# Designing a minibinder against a bacterial mRNA interferase

A phenylalanine sits in a loop of our target, a bacterial mRNA interferase, and the starting design gathers side chains from two helices around its ring. That design is a helical minibinder of 89 residues.

Target sequence: MRRGEVWTLRDGGYASKARPVVVVQDESVAEFDSVILCLLTSYDSDGMPTRVKISPSGDNGLFKTSYVMADKIISVDKALLGERIGVLDDEDMELVGRSLAMILGLS

Starting binder: SDEEEELKESLRRQLEAVEELLKEIKKGASKETILKIFEDHAMELYGNKGAVKVYWKLKDGKGSDEEKLKEAEKRLEEIKKELEEELAQ

Computed backbone of the complex, before any changes:
């Protein structure tokens, strides 16, 4: 799995839901059983600087306008990932990277 | 195990969504109606890579709405069978 890929995450409490997530971990960091992700939401988050708007496309696999939540960074066991449904484009991932740097106090 | 039960519940919810889609296609629902049902069930259907492909072929694929809905129906019937087989294990 590579940075920018859109996967489904099994919800440990209610495994009936396939929550979309984005891999934000760099490819050079590959030796762990875990992976660092940001959650996606379809809840309207326009104007929030920690949320990156993603237009749905055949490349990213999303059905609806969604937001990468840079404020919802999680580390999970790779075994909790379900399906790879797509990949965010480089422009979207540039914005995600900027939002992550801002919320983490980097640069 | 708890992990096995979680997987089966996910598959059942996927199957229910696929069955609703098939029912509405067979009743003659429009492409727009079918796409909306997909979107309403996004959290279930994202768990099925085949269903995600069906959605995008229906939305952006070539052909008339009638042709795309027939292709979608065929693919959803295949997905239904796969889900039923997994649940039977």
């Amino acid at each position: 799995m590579r940075r920018g890929e859109v996967w489904t995450l099994r919800d440990g409490g209610y495994a009936s839901k396939a929550r979309p997530v984005v891999v934000v971990q760099d490819e050079s960091v590959a030796e762990f059983d875990s992976v660092i992700l940001c959650l996606l939401t379809s809840y309207d988050s326009d104007g929030m600087p920690t949320r990156v708007k993603i237009s749905p496309s055949g490349d990213n696999g999303l059905f609806k306008t969604s937001y990468v939540m840079a404020d919802k960074i999680i580390s999970v066991d790779k075994a909790l990932l379900g399906e790879r449904i797509g990949v965010l484009d480089d422009e979207d991932m540039e914005l995600v990277g900027r939002s992550l740097a801002m919320i983490l106090g980097l640069s | 195990s708890d992990e096995e039960e979680e997987l089966k519940e996910s598959l059942r919810r996927q199957l229910e969504a696929v069955e609703e889609l098939l029912k509405e296609i067979k009743k003659g629902a429009s492409k727009e109606t079918i796409l909306k049902i997909f979107e309403d069930h996004a959290m279930e259907l994202y768990g099925n890579k085949g269903a995600v492909k069906v959605y995008w072929k229906l939305k952006d694929g070539k052909g008339s709405d009638e042709e795309k809905l027939k292709e979608a129906e065929k693919r959803l019937e295949e997905i239904k069978k796969e889900l039923e087989e997994e649940l039977a294990q």

Every structure and binding verdict here is computed, not measured.

The ring is target Phe63. Binder Phe38, Ala42 and Tyr46 meet it from helix 2, and Val52 and Tyr55 from helix 3. Binder helix 1 lies along target Ala15 and Ser16. Each mutant is built from the best design so far and compared with it.

## Met43Asp + Tyr55Met

Q: Is Met43Asp + Tyr55Met a predicted gain, a loss, or neutral for binding?

A: A large loss, with no reliable placement on the target. Binder Met43 lay against target Lys17, Arg19 and Pro20, while binder Tyr55 touched target Phe63 and hydrogen-bonded to its backbone. Aspartate offers little nonpolar surface and methionine lacks the hydroxyl, so either could be responsible.

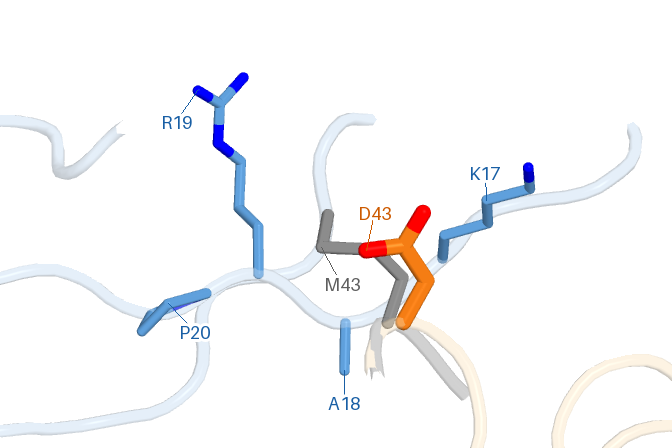
Met43Asp near target Lys17, Ala18, Arg19 and Pro20, with the old side chain gray, the new one orange and target residues blue. In every panel, a dashed line is a polar contact in that particular model; the text counts only contacts that most of the models share.

## Glu9Asp + Leu45Arg

Q: Suppose we might order Glu9Asp + Leu45Arg. Should we expect better or worse binding?

A: Far worse, and again the binder's position is uncertain. Binder Glu9 only grazed target Ser16, as binder Leu45 did target Phe63. Such faint contacts explain little, though arginine may bring charge into a nonpolar spot.

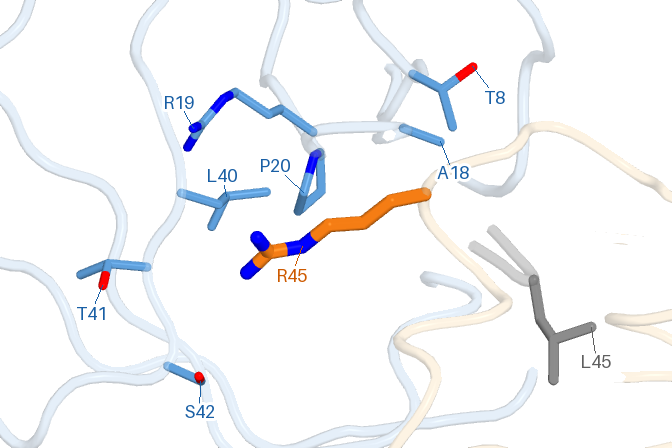
Leu45Arg, overlaid on the earlier design's pose, near target Ala18, Arg19, Pro20 and Leu40.

## Leu45Arg + Tyr55Phe

Q: Would the predictions prefer Leu45Arg + Tyr55Phe to the best design so far?

A: No, it fares far worse and has no dependable pose. Phenylalanine removes the hydroxyl that binder Tyr55 offered to the backbone of target Phe63. Arg45, shared with the previous mutant, is also a suspect.

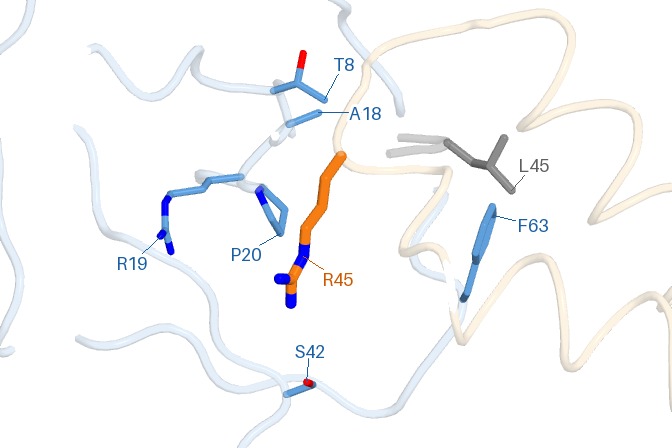
Leu45Arg, overlaid on the earlier design's pose, near target Arg19, Pro20, Ser42 and Phe63.

## Glu9Ile + Asp60Glu

Q: Is predicted binding better after Glu9Ile + Asp60Glu?

A: Better, yes, and we keep both changes. Binder Ile9 rests against target Ser16, which glutamate only brushed. Binder Glu60 just reaches target Gly58, whereas aspartate had no lasting contact. A closer nonpolar fit on helix 1 is plausible, but we cannot divide the credit.

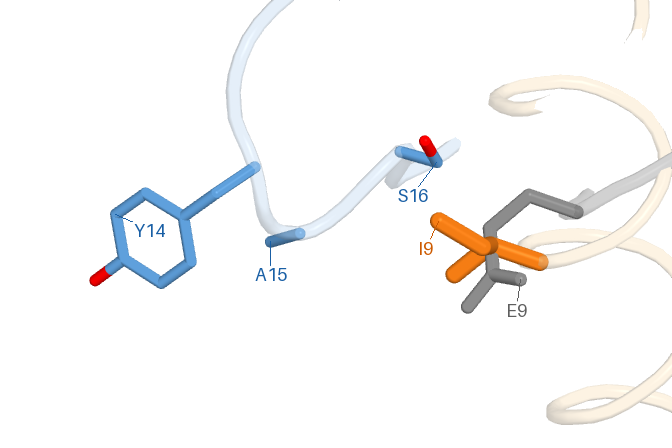
Glu9Ile beside target Tyr14, Ala15 and Ser16.

## Met43Tyr

Q: How do we label Met43Tyr for predicted binding: gain, loss or neutral?

A: A gain, and we carry it forward. Binder Tyr43 gives up target Arg19 but retains Lys17, Pro20 and the backbone-to-backbone hydrogen bond with Ala18. Binder Leu45 now settles against target Phe63, and binder Trp56 bonds to the backbone of target Leu62. A flat ring probably suits the proline and the lysine's carbon chain.

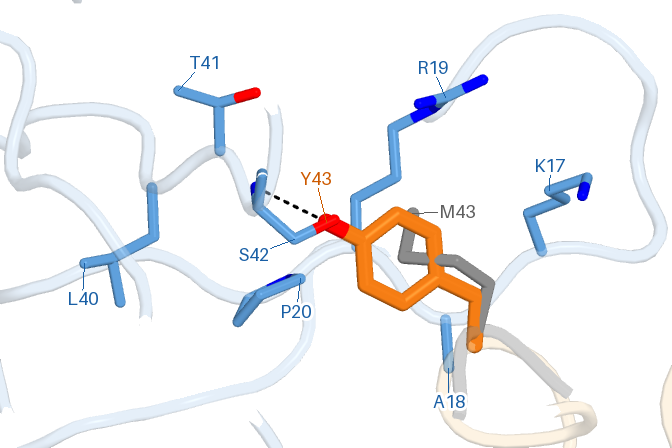
Met43Tyr among target Lys17, Ala18, Arg19 and Pro20.

## Glu39Lys + Gly47Ser

Q: If we order Glu39Lys + Gly47Ser, is it expected to bind better or worse?

A: Much worse. Binder Lys39 keeps target Phe63 but loses target Lys64, and the Trp56 bond to target Leu62 disappears. Binder Ser47, like glycine, skims target Thr8, Ala18 and Glu83. The two lysines might repel, but neither change is isolated.

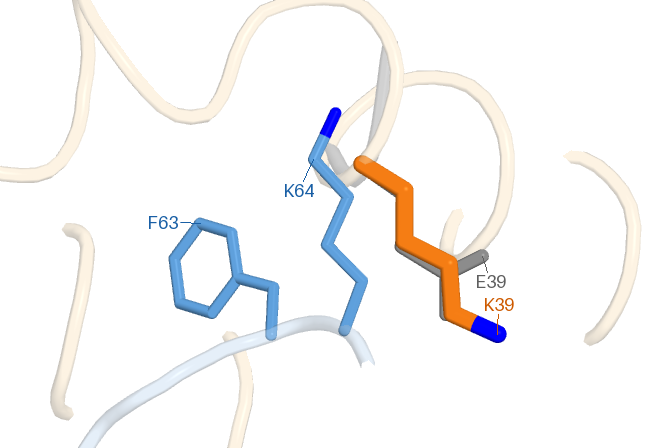
Glu39Lys beside target Phe63 and Lys64.

## Lys49Arg + Tyr55Phe

Q: Is Lys49Arg + Tyr55Phe favored in the modelling?

A: No, it ties. Binder Arg49 remains at the fringe of target Glu83 and Arg84. Binder Phe55 still contacts target Phe63, without the hydrogen bond, and the Trp56 bond to target Leu62 also goes. The hydroxyl looks dispensable here, which strengthens our suspicion of Arg45.

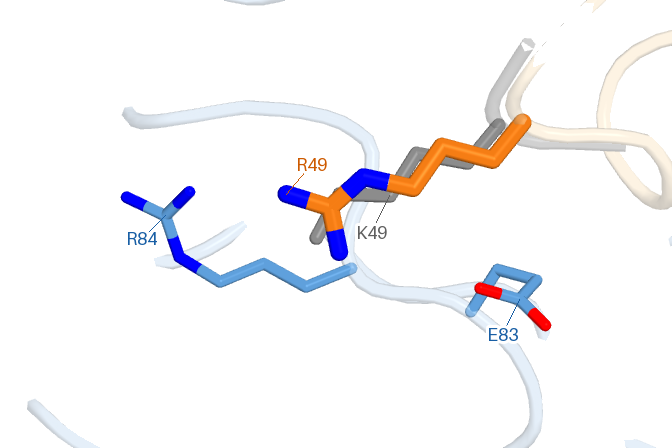
Lys49Arg beside target Glu83 and Arg84.

## Glu39Gln + Lys49Asp

Q: Does Glu39Gln + Lys49Asp improve computed binding?

A: No, it is worse. Binder Gln39 keeps target Phe63 and loses target Lys64, and binder Trp56 loses its bond to target Leu62. Binder Asp49 puts negative charge near target Glu83, perhaps unfavorably, though the contact stays faint.

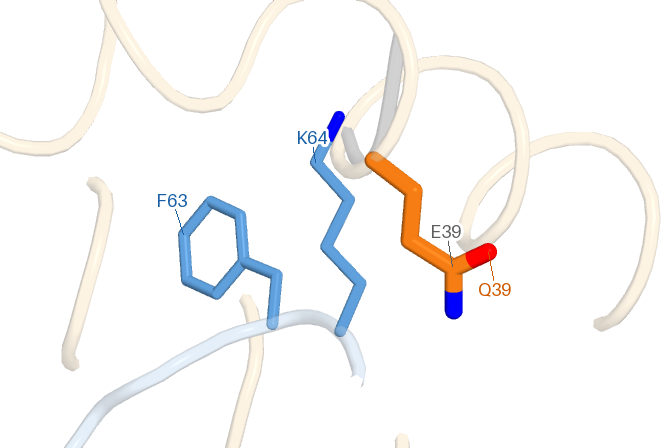
Glu39Gln beside target Phe63 and Lys64.

## Glu39Arg

Q: Gain, loss or neutral: what is the prediction for Glu39Arg?

A: Neutral. Binder Arg39 stays against target Phe63 and trades packing with target Lys64 for a hydrogen bond involving the backbone. Negative charge is evidently not required here, so simple repulsion is a poor explanation for the Lys39 mutant.

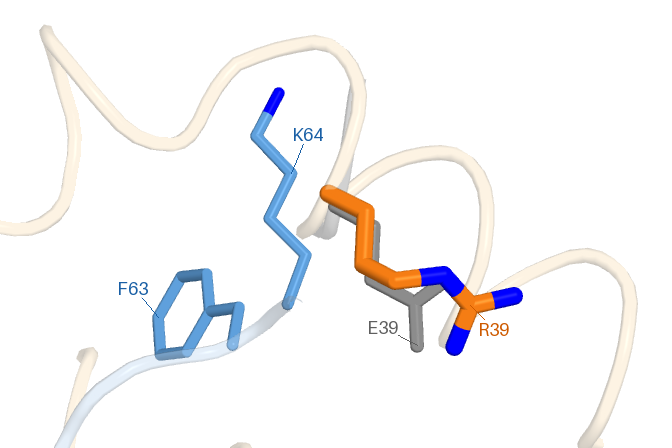
Glu39Arg beside target Phe63 and Lys64.

## Ser10Thr + Glu44Leu

Q: Before ordering Ser10Thr + Glu44Leu, should we expect binding to rise or fall?

A: To fall. Binder Ser10 only brushed target Ala15 and Ser16, whereas threonine hydrogen-bonds to the Ala15 backbone. But binder Leu44 loses glutamate's light contact with target Lys17, and binder Leu45 eases off target Phe63. Removing an acid near that lysine may outweigh the new bond.

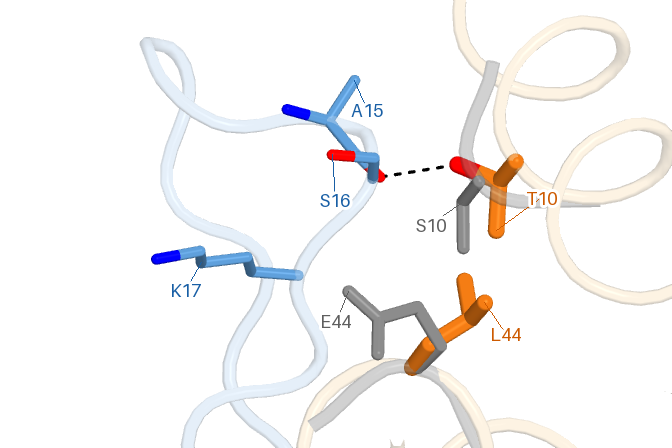
Ser10Thr + Glu44Leu near target Ala15, Ser16 and Lys17.

## Glu3Pro + Arg13Ala

Q: Would Glu3Pro + Arg13Ala be preferred for engaging the target?

A: Yes, it is predicted to bind better, and both changes stay. Binder position 3 has no persistent contact either way, and Ala13 touches target Ser16 as arginine did. Binder Ile9 gains target Ala15 and binder Val52 gains target Ile85, while Leu45 loosens from target Phe63. Less bulk may let helix 1 settle, or proline may suit its first turn.

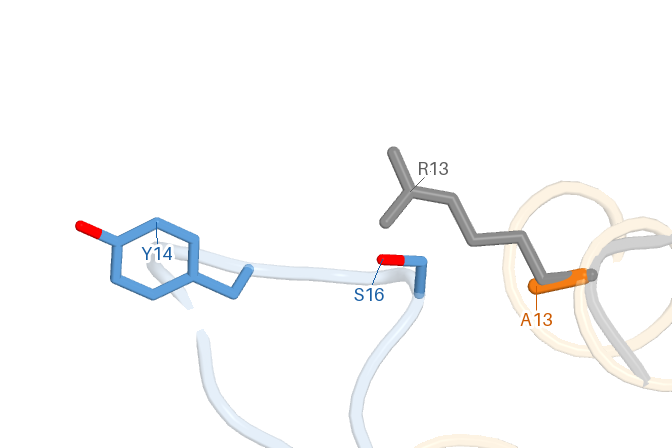
Arg13Ala beside target Tyr14 and Ser16.

## Val52Lys + Trp56Tyr

Q: Is modelled binding better after Val52Lys + Trp56Tyr?

A: No, far worse. Binder Lys52 swaps valine's fit against target Gly61, Phe63 and Ile85 for a hydrogen bond to the Ile85 backbone. Binder Tyr56 bonds to the backbone of target Ser57 and Leu62 but loses tryptophan's hold on Pro56 and Gly61. Binder Phe38 and Glu39 lose contacts too. New polar links, including a salt bridge from binder Lys49 to target Glu83, apparently cannot replace the packing.

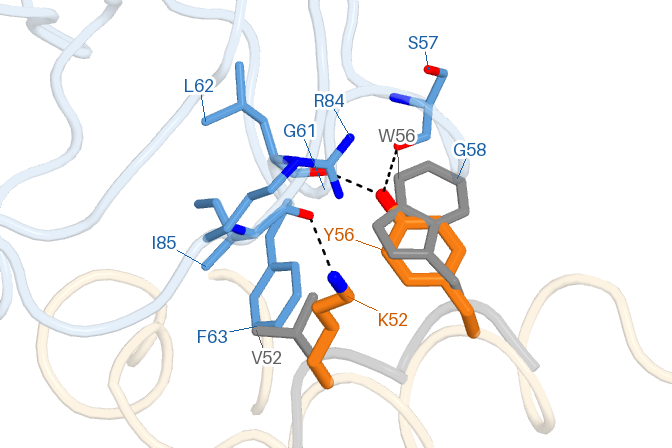
Val52Lys + Trp56Tyr near target Ser57, Gly61, Leu62, Phe63 and Ile85.

## Ser10Pro + Val52Ala

Q: Which predicted label fits Ser10Pro + Val52Ala: gain, loss or neutral?

A: Loss. Binder Ala52 reaches target Phe63 but no longer Gly61 or Ile85. Binder Pro10 stays marginal to target Ala15 and Ser16 and could distort helix 1. The salt bridge to target Glu83 appears again, while binder Glu6, Phe38 and Glu39 lose contacts. Either change could do the harm.

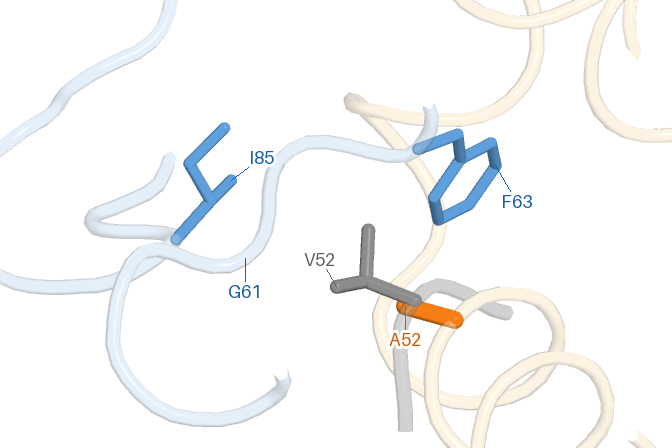
Val52Ala facing target Gly61, Phe63 and Ile85.

## Leu22Ile + Lys49Ser

Q: Would an order of Leu22Ile + Lys49Ser buy better or worse predicted binding?

A: Neither, it is about the same. Binder position 22 stays off the interface. Ser49 keeps lysine's contact with target Glu83 and adds hydrogen bonding, perhaps too exposed to water to count for much.

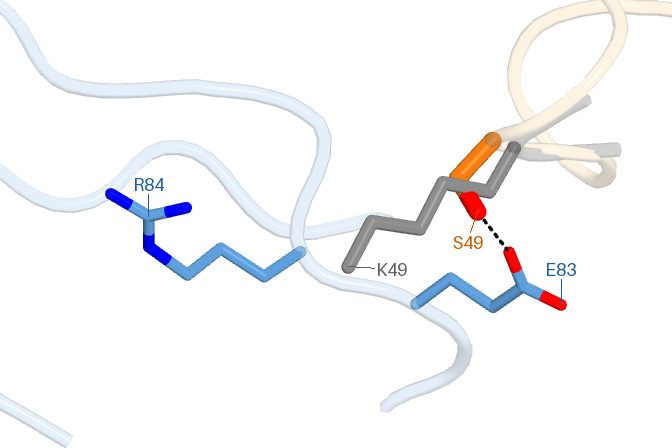
Lys49Ser beside target Glu83 and Arg84.

## Ala42Met + Lys49Ser

Q: Do the predictions favor Ala42Met + Lys49Ser?

A: No, neither design leads. Binder Met42 extends alanine's contact with target Phe63 to Lys64, Ser49 again bonds to target Glu83, and binder Tyr43 bonds to target Ser42. There seems to be room for methionine, but the extra contacts bring no evident benefit.

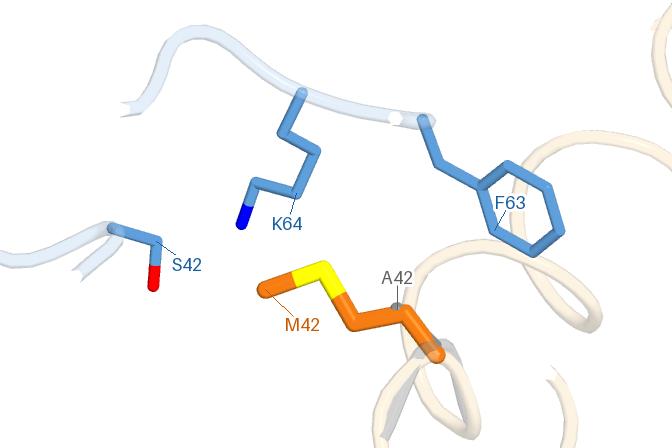
Ala42Met near target Ser42, Phe63 and Lys64.

## Gly47Ala

Q: Is binding expected to improve after Gly47Ala?

A: No, it is essentially unchanged. Binder Ala47, like glycine, lies just within reach of target Thr8, Ala18 and Glu83. A methyl group fits, so the earlier Ser47 mutant probably suffered from its hydroxyl, from Lys39, or from both.

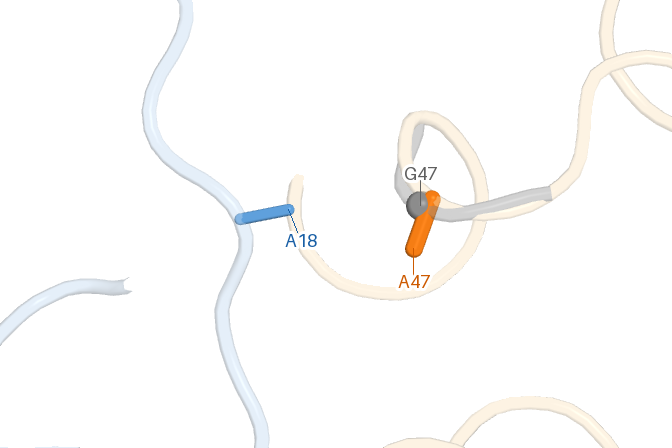
Gly47Ala beside target Ala18.

## Phe38Pro + Tyr43Arg

Q: Does Phe38Pro + Tyr43Arg compute as a gain, a loss, or neutral?

A: A large loss. Binder Arg43 keeps the backbone bond to target Ala18 but leaves Pro20 and brings its positive charge near target Arg19. Binder Pro38 still touches target Phe63, yet lacks an aromatic ring and may strain helix 2. Binder Ile9 also loses target Ala15. Repulsion and distortion are both plausible.

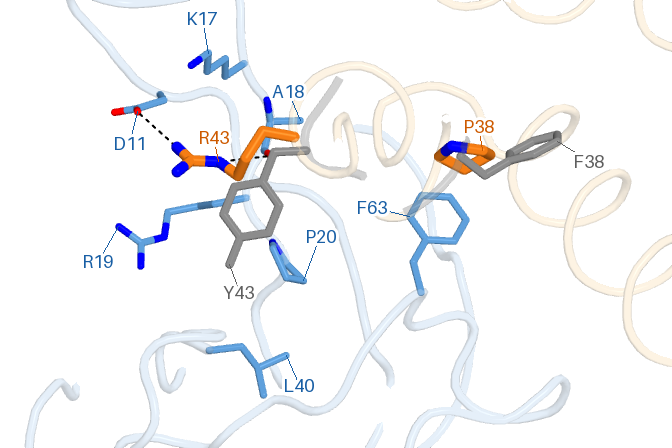
Phe38Pro + Tyr43Arg near target Lys17, Arg19, Pro20 and Phe63.

## Phe38Val + Leu45Phe

Q: Weighing an order of Phe38Val + Leu45Phe, do we expect stronger or weaker binding?

A: Much weaker. Binder Val38 still touches target Phe63, and Phe45 meets it more fully than leucine did. Yet binder Glu39 loses target Lys64, Val52 loses target Ile85, and Trp56 loses its bond to target Leu62. Relocating the aromatic bulk may unseat both helices.

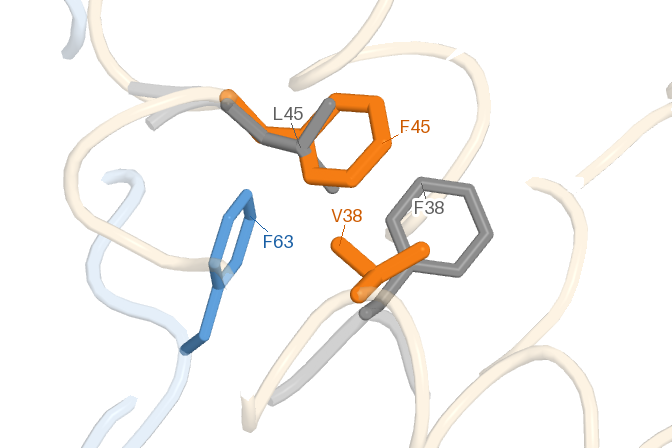
Phe38Val + Leu45Phe around target Phe63.

## What the target wants

The best design overall carries Glu3Pro + Glu9Ile + Arg13Ala + Met43Tyr + Asp60Glu. It is predicted to bind far better than the start, with a confidently modelled interface.

Final binder: SDPEEELKISLRAQLEAVEELLKEIKKGASKETILKIFEDHAYELYGNKGAVKVYWKLKEGKGSDEEKLKEAEKRLEEIKKELEEELAQ

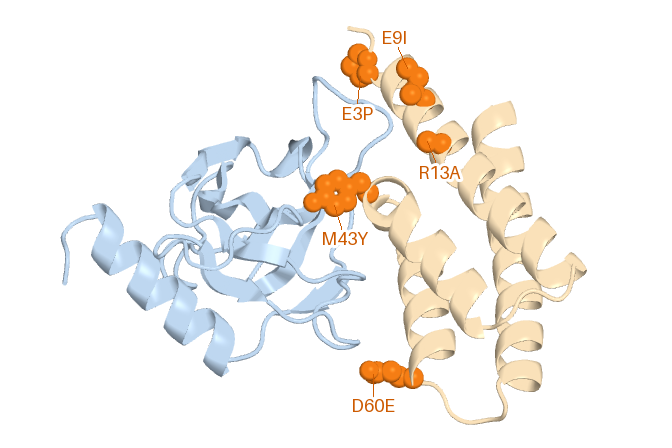
The final complex, with the target pale blue, the binder pale orange and side chains that differ from the start as orange spheres.

The predictions favor a largely nonpolar collar around target Phe63, made of binder Phe38, Ala42, Tyr46, Val52 and an aromatic ring at 55. Tyr46, never varied, also reaches target Pro20, Leu62 and Ile85. Binder Trp56 covers the target loop from Pro56 to Leu62, and Ile9 and Ala13 suit target Ser16. The only isolated improvement is binder Tyr43, against target Lys17 and Pro20.

Binder position 39 accepts arginine, 47 accepts alanine, and 49 appears to tolerate arginine or serine. The predictions discourage charge at binder positions 43, 45 and 52, proline at 10 or 38, and smaller side chains at 38, 52 or 56, though all these warnings come from paired changes. Overall, they favor preserving the nonpolar fit over adding hydrogen bonds or salt bridges at its edge.